# Side-chain changes in a minibinder designed against a FabA/FabZ dehydratase

The starting design is a 63-residue minibinder that lays its β-strands against the beta-hydroxyacyl-(acyl-carrier-protein) dehydratase FabA/FabZ from Solidesulfovibrio. All structures and effects are computed rather than measured, with each effect reflecting how favorable the predicted interface appears.

Target sequence: MTASSSGIFPVAASLLIPHRPPMAIVESLEQADSGGALAQAQVEVGSPFVRSDGTVEPLILLEIIAQACAAYGGWLAGDAGRGKRAVFLVGVRCFEVLGKAVAGKTMEIAMTLDKAFGGFHLFRGVLRQDGHAVAQASLKAYHPEEPTTGA

Starting binder sequence: MKTIKVEIEPDEDGNPEVTVPKYDDDDDDDDFLPFSRVYDEEKETFTVNIGGNTVTLDLKKLR

Predicted complex (target, then binder):
Amino acid sequence: MTASSSGIFPVAASLLIPHRPPMAIVESLEQADSGGALAQAQVEVGSPFVRSDGTVEPLILLEIIAQACAAYGGWLAGDAGRGKRAVFLVGVRCFEVLGKAVAGKTMEIAMTLDKAFGGFHLFRGVLRQDGHAVAQASLKAYHPEEPTTGA
Amino acid sequence: MKTIKVEIEPDEDGNPEVTVPKYDDDDDDDDFLPFSRVYDEEKETFTVNIGGNTVTLDLKKLR
């Protein structure tokens, strides 16, 4: 099969999830297949999500992993980046902060798809910066079988 | 057999710190706590609900 633009990485997160600045933190899906994915994100130095010491607010790290998983879920569902953006983050099982992330530098989110059933995807994600694990979470996403809104 | 806890404690600046601890023997699919969040740009807040616990970050206080 030859694909003109699908299956080519990186894929811009704006094609996969509906978030807008300043909540549009995940930038791209760098790699993905049926078992895992890698995303990139950055929190700008001037972002409202940055603490006074220049580090990213820890609760925002959960949001970043969640956005990455939503983007991966959209990619898994065969979205071309339009009209099929109904991926909902509905559950969390594990969220732990392991270190600090600094604003203005790239973060990478490595994800594993553990299960898929009935429109649900169960993901594990680890957020790293400069090779160090900063946070991890296990997330449950729901992708309705049909597009919503605007069909 | 399994207990899922959400730990929410204010830090030294009064901002909430949230942890959802990892469980050693958890299987994958039935122990997820409900999760939702809302960013309110007018109020400059970010609100997270995990397992019925609501945590609101006042983003103005982070800087």

Binder strands 2 and 3 pair with the target strand running from Leu89 to Val97, making backbone hydrogen bonds to Val90, Val92 and Phe95. Nonpolar side chains from binder strands 4 and 5 and the following loop cover a neighboring patch that includes target Met23, Phe49, Leu59 and Ile60. Salt bridges reach target Arg51, Glu63 and Lys115. All mutations are in the binder.

## 1. D28E + L33I + L59F

Binder Asp28 grazes target Arg93 from a loop, and Leu33 in strand 3 makes a backbone hydrogen bond to target Val92. Binder Leu59, in the last loop, rests on target Pro48 and Phe49. Changing all three gives a predicted loss relative to the starting design. The complex cannot be modelled reliably, so the new contacts are unknown and no single mutation can be blamed.

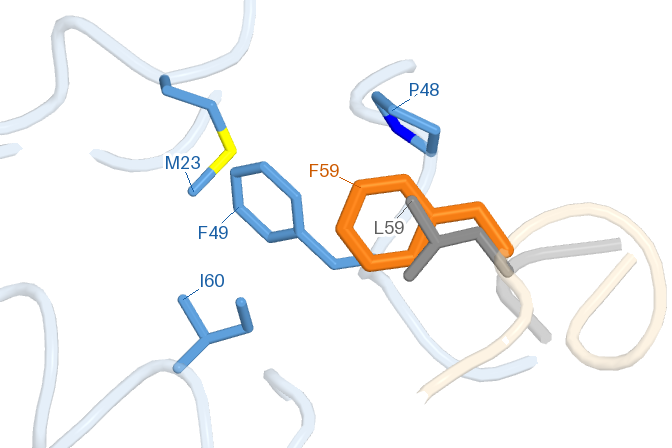
L59F beside target Met23, Pro48, Phe49 and Ile60, with the old side chain gray, the new one orange and target residues blue. In every panel, a dashed line is a polar contact in that particular model; the text follows the consensus of the predictions, so the two can differ.

## 2. L33E

Binder Leu33, which pairs with target Val92 through its backbone, becomes an acidic residue. The modelled interaction gets weaker. Glu33 keeps the hydrogen bond, but binder Val20 and Phe35 lose contact with target Cys94 and Leu89, respectively, and the salt bridge from binder Asp29 to target Lys115 breaks. Leucine may help hold the paired strand in position.

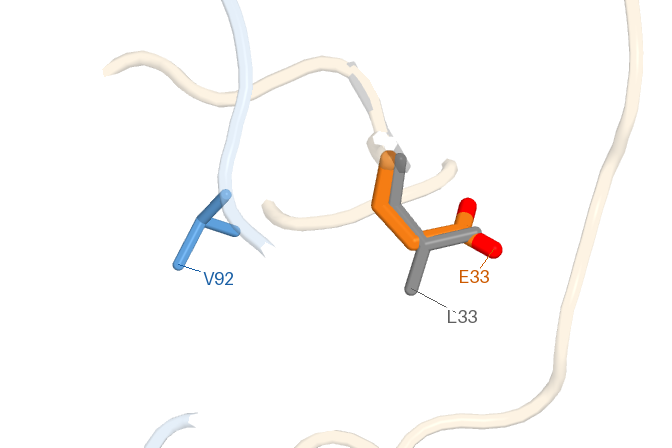
L33E next to target Val92.

## 3. L62R

Near the binder's C-terminus, Leu62 lies against target Phe49, Arg51 and Glu57 and makes a backbone hydrogen bond to Ser52. With arginine here, predicted affinity falls. The binder's placement becomes uncertain, although a plausible cause is the exchange of nonpolar packing for a positive charge near target Arg51.

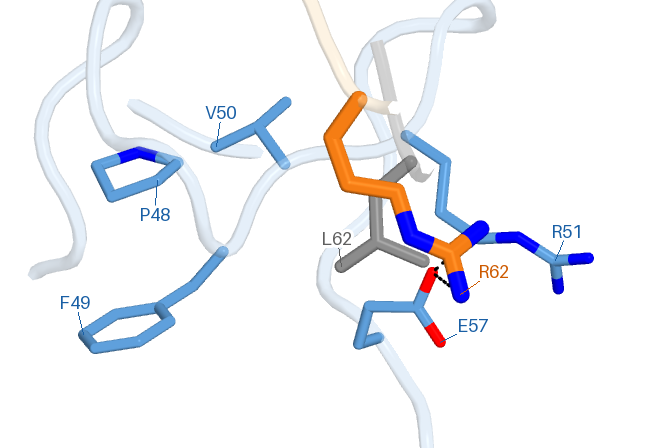
L62R among target Pro48, Phe49, Val50, Arg51 and Glu57.

## 4. E17R + L59I + R63L

Binder Glu17 in strand 2 has no stable target contact, Leu59 sits on target Pro48 and Phe49, and the terminal Arg63 only brushes target Val50 and Ser52. The combination is expected to reduce affinity, and it yields no dependable model of the complex. Both variants that replace binder Leu59 lose ground, which hints that its shape matters, but each carries other mutations.

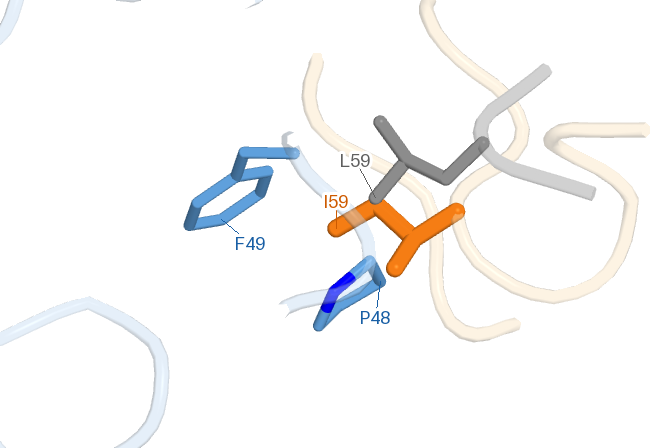
L59I beside target Pro48 and Phe49.

## 5. L57F

Binder Leu57 in strand 5 contacts target Glu57 and Leu59. Enlarging it to phenylalanine produces a predicted loss, and the starting design remains the best design so far. No reliable binding arrangement emerges. Since both side chains are nonpolar, the ring's bulk or rigidity is the likely difficulty.

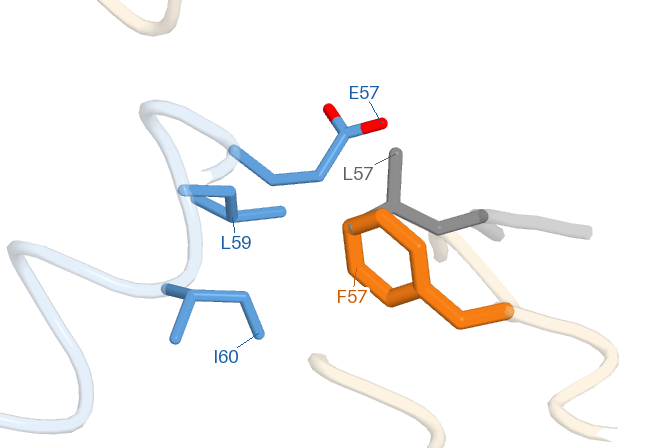
L57F near target Glu57, Leu59 and Ile60.

## 6. I4H + K22P + F35L

Binder Ile4 in strand 1 has no lasting target contact, and Lys22 in strand 2 touches target Cys94. Phe35 in strand 3 makes a backbone hydrogen bond to target Val90 and spreads across Leu62, Ala66, Leu89, Gly91, Val92 and Leu139. Predicted affinity rises, and all three mutations are carried forward.

His4 now reaches target Arg93, and Pro22 touches target Cys94 and Glu96. Leu35 keeps the backbone bond but packs only against target Gly91 and Val92, while binder Arg37 loses some packing. The gain may come from the new contacts or from easier strand pairing with a smaller residue at 35, but the contributions cannot be separated.

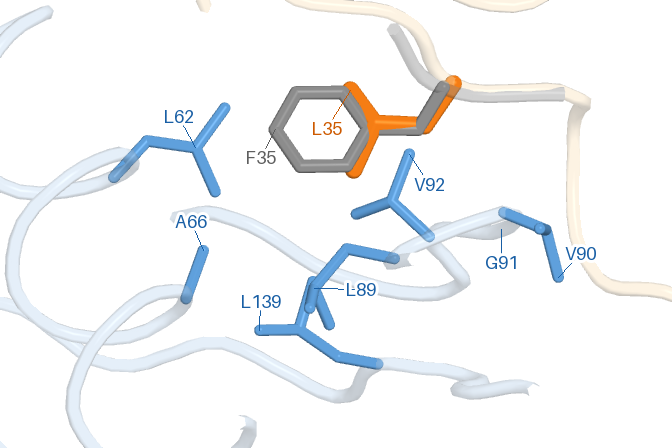
F35L with target Leu62, Ala66, Leu89, Val90, Gly91, Val92 and Leu139.

## 7. I50S

Binder Ile50 in strand 4 leans on target Val92. Serine at this position makes the modelled interaction much weaker. The complex is too uncertain to show new contacts. A small polar side chain probably leaves the valine poorly covered, and it may also destabilize the binder's sheet, since isoleucine favors strands.

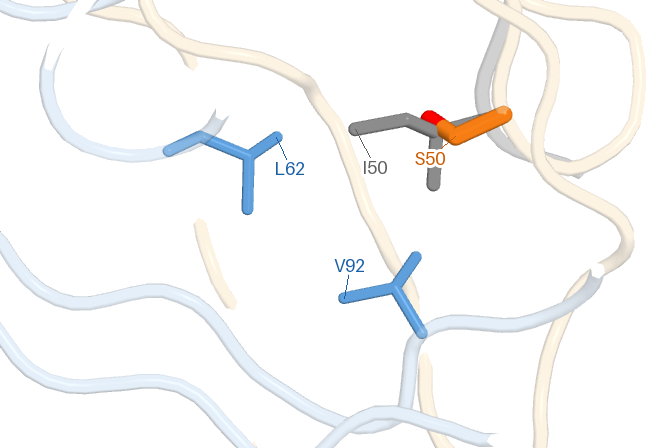
I50S near target Leu62 and Val92.

## 8. V20I

Binder Val20 in strand 2 contacts target Cys94 and Phe95 and makes a backbone hydrogen bond to the latter. Predicted affinity is essentially unchanged, so valine stays. Ile20 preserves these interactions and adds target Val92, while binder Pro22 loses target Cys94. The site appears to accept either β-branched side chain.

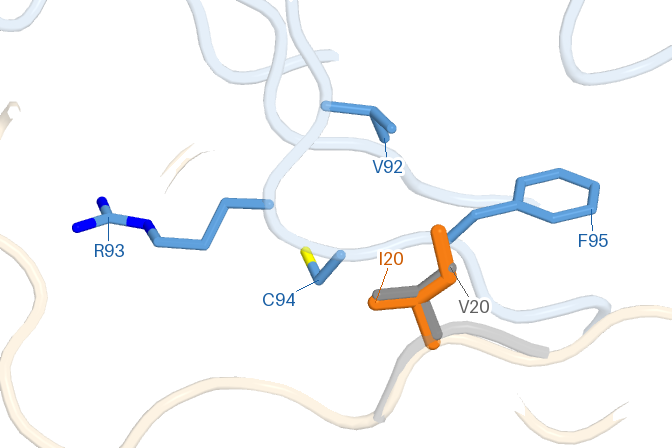
V20I along target Val92, Arg93, Cys94 and Phe95.

## 9. D30T

Binder Asp30, in the acidic loop, makes only marginal contact with target Lys140. Threonine has little predicted effect and is not adopted. Thr30 has no persistent target contact, suggesting that this position contributes little. Elsewhere, binder His4 hydrogen-bonds to the backbone of target Arg93 and binder Asp13 pairs with target Arg51, without a net benefit.

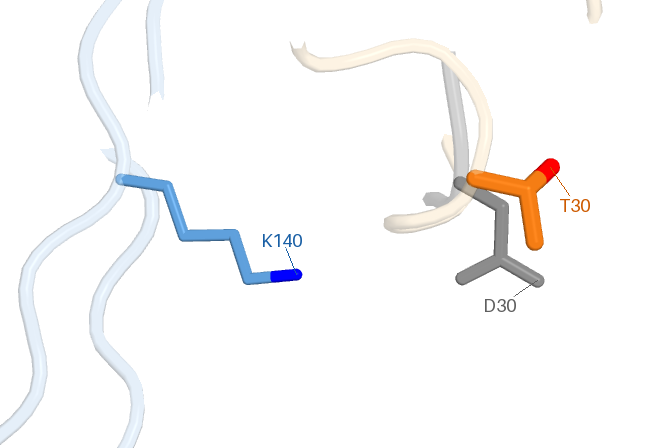
D30T near target Lys140.

## 10. P21K

Binder Pro21 in strand 2 lies just within reach of target Arg93 and Glu96. Lysine gives a predicted gain, and this variant becomes the best design so far. Lys21 lies against target Glu96 and forms a salt bridge with it, which probably explains the improvement. Other contacts also shift: binder Asp13 pairs with target Arg51, binder Val18 reaches target Phe95, and binder Pro22 moves from target Cys94 to Arg93, which binder Asp31 leaves.

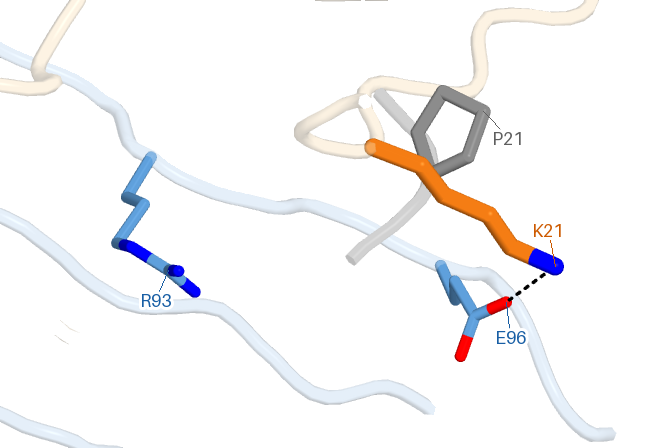
P21K beside target Arg93 and Glu96.

## 11. P22Y

Binder Pro22 now rests against target Arg93. Replacing it with tyrosine is expected to reduce affinity. Tyr22 still touches the arginine, but the neighboring Lys21 loses its salt bridge to target Glu96. The restricted backbone of proline may help aim that lysine.

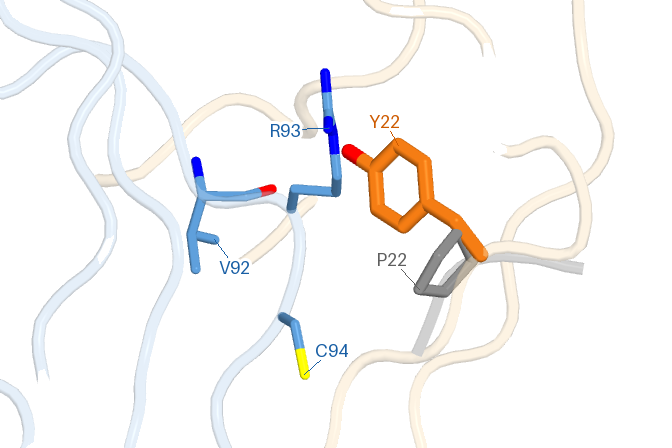
P22Y alongside target Val92, Arg93 and Cys94.

## 12. V18W

Binder Val18 in strand 2 sits between target Leu59 and Phe95. With tryptophan, the modelled interaction weakens. Trp18 touches the same residues, but binder Phe46 and Leu57 lose target Leu59 and Ile60, respectively. Binder Asp13 switches from target Arg51 to Lys100, and new contacts from binder His4 and Asn15 do not compensate. The large ring probably wedges the nonpolar surfaces apart.

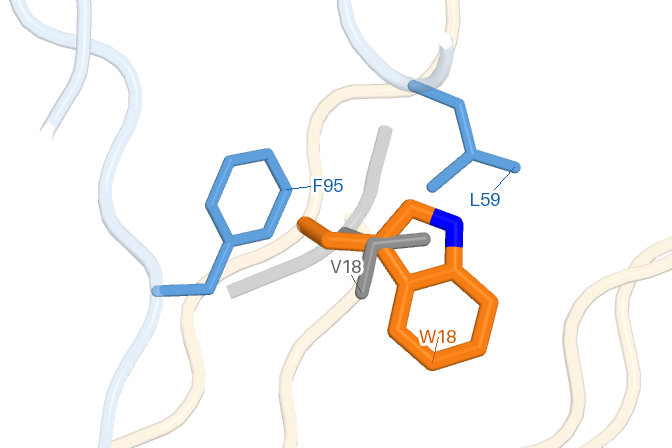
V18W with target Leu59 and Phe95.

## 13. F32H

Binder Phe32, just before strand 3, covers target Gly91, Val92, Arg93, Leu122, Leu139 and Lys140. Histidine leaves predicted affinity about level, and phenylalanine is retained. His32 makes the same contacts, so a flat ring may matter more here than strong hydrophobicity.

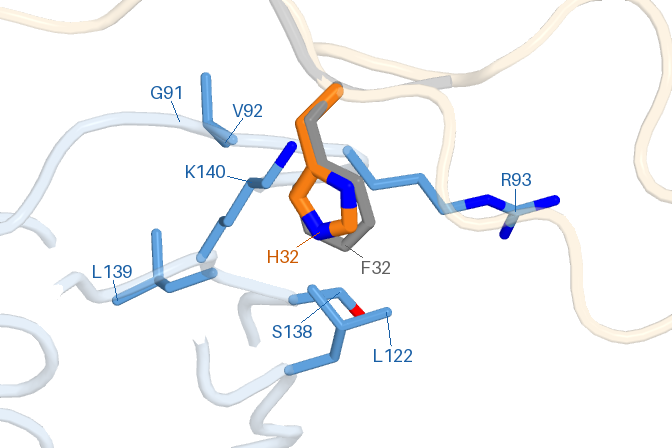
F32H against target Gly91, Val92, Arg93, Leu122, Ser138, Leu139 and Lys140.

## 14. K21Y

Binder Lys21 both packs against target Glu96 and pairs with its charge. Tyrosine brings a predicted loss. Tyr21 keeps the packing but cannot form the salt bridge, and binder Val18 and Leu57 lose target Phe95 and Ile60, respectively. Lysine's advantage over both proline and tyrosine points to the positive charge as the useful feature.

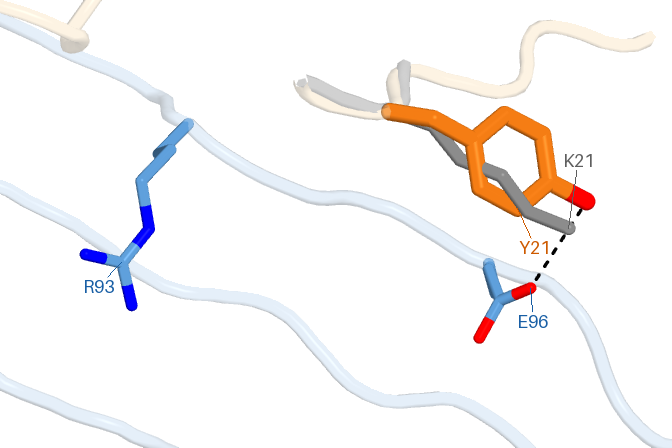
K21Y beside target Arg93 and Glu96.

## 15. P22E + R37F + Y39V

Binder Pro22 touches target Arg93. In strand 3, binder Arg37 forms a salt bridge with target Glu63 and contacts Leu89, while binder Tyr39 covers target Pro22, Met23 and Phe49. Predicted affinity falls sharply.

Glu22 gains a salt bridge to target Arg93. Phe37 lies against target Leu62, Glu63 and Ala66 without pairing with the acid, and Val39 reaches only target Met23. Binder His4, Asp13 and Val18 also lose contacts. An unpartnered Glu63 and reduced cover from position 39 are plausible causes, although none of the mutations is tested alone.

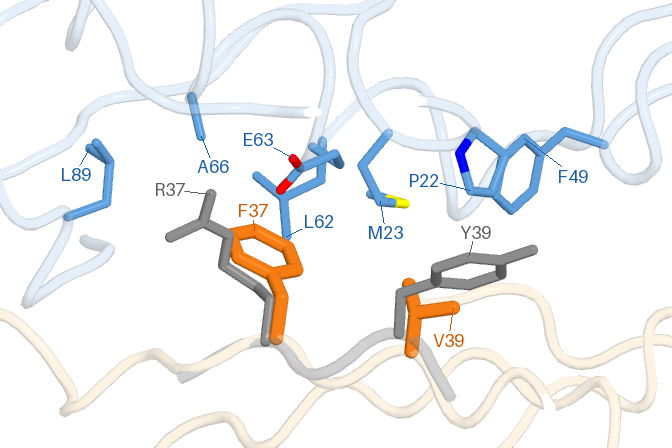
R37F + Y39V with target Pro22, Met23, Phe49, Leu62, Glu63, Ala66 and Leu89.

## 16. N15S

Binder Asn15 in strand 2 makes only glancing contact with target Glu57. Serine strengthens the modelled interaction and is kept. Ser15 hydrogen-bonds to target Arg51 and Glu57 and sits against Pro58. Binder Glu12, Glu17 and Leu59 gain contacts with target Lys100, Val97 and Pro48, respectively, while binder Val18 leaves target Leu59 and binder Leu62 loses its backbone bond to target Ser52. The short hydroxyl side chain likely fits this polar spot more closely than the amide.

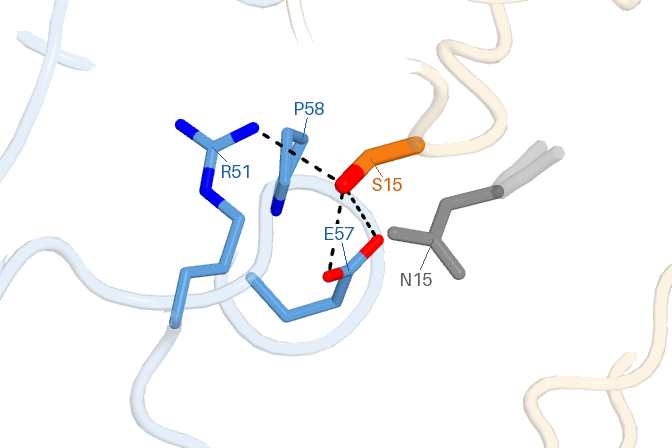
N15S among target Arg51, Glu57 and Pro58.

## The final design and what the target favors

The best design overall is variant 16, which carries I4H + N15S + P21K + K22P + F35L. Its interface is modelled with confidence, and its predicted gain over the start is large.

Final binder sequence: MKTHKVEIEPDEDGSPEVTVKPYDDDDDDDDFLPLSRVYDEEKETFTVNIGGNTVTLDLKKLR

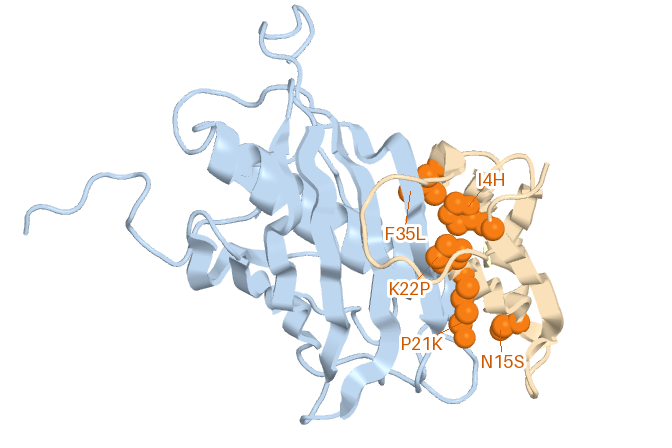
The final complex, with the target pale blue, the binder pale orange and side chains that differ from the start as orange spheres.

The predictions favor a binder that pairs its backbone with target Val90, Val92 and Phe95, here through binder positions 35, 33 and 20. Around this pairing they favor moderately sized aliphatic side chains: valine at 18, valine or isoleucine at 20, isoleucine at 50, and leucine at 33, 57 and 62. Position 32 accepts either phenylalanine or histidine.

Among polar contacts, they favor lysine at binder position 21, opposite target Glu96, and serine at 15, beside target Arg51 and Glu57. Proline at 22 is preferred to tyrosine. Support for binder His4, Leu35, Arg37, Tyr39 and Leu59 is less direct, because they change only in combinations.

The models argue against large rings at binder positions 18 and 57, serine at 50, glutamate at 33, arginine at 62, and changes that break the salt bridge to target Glu96.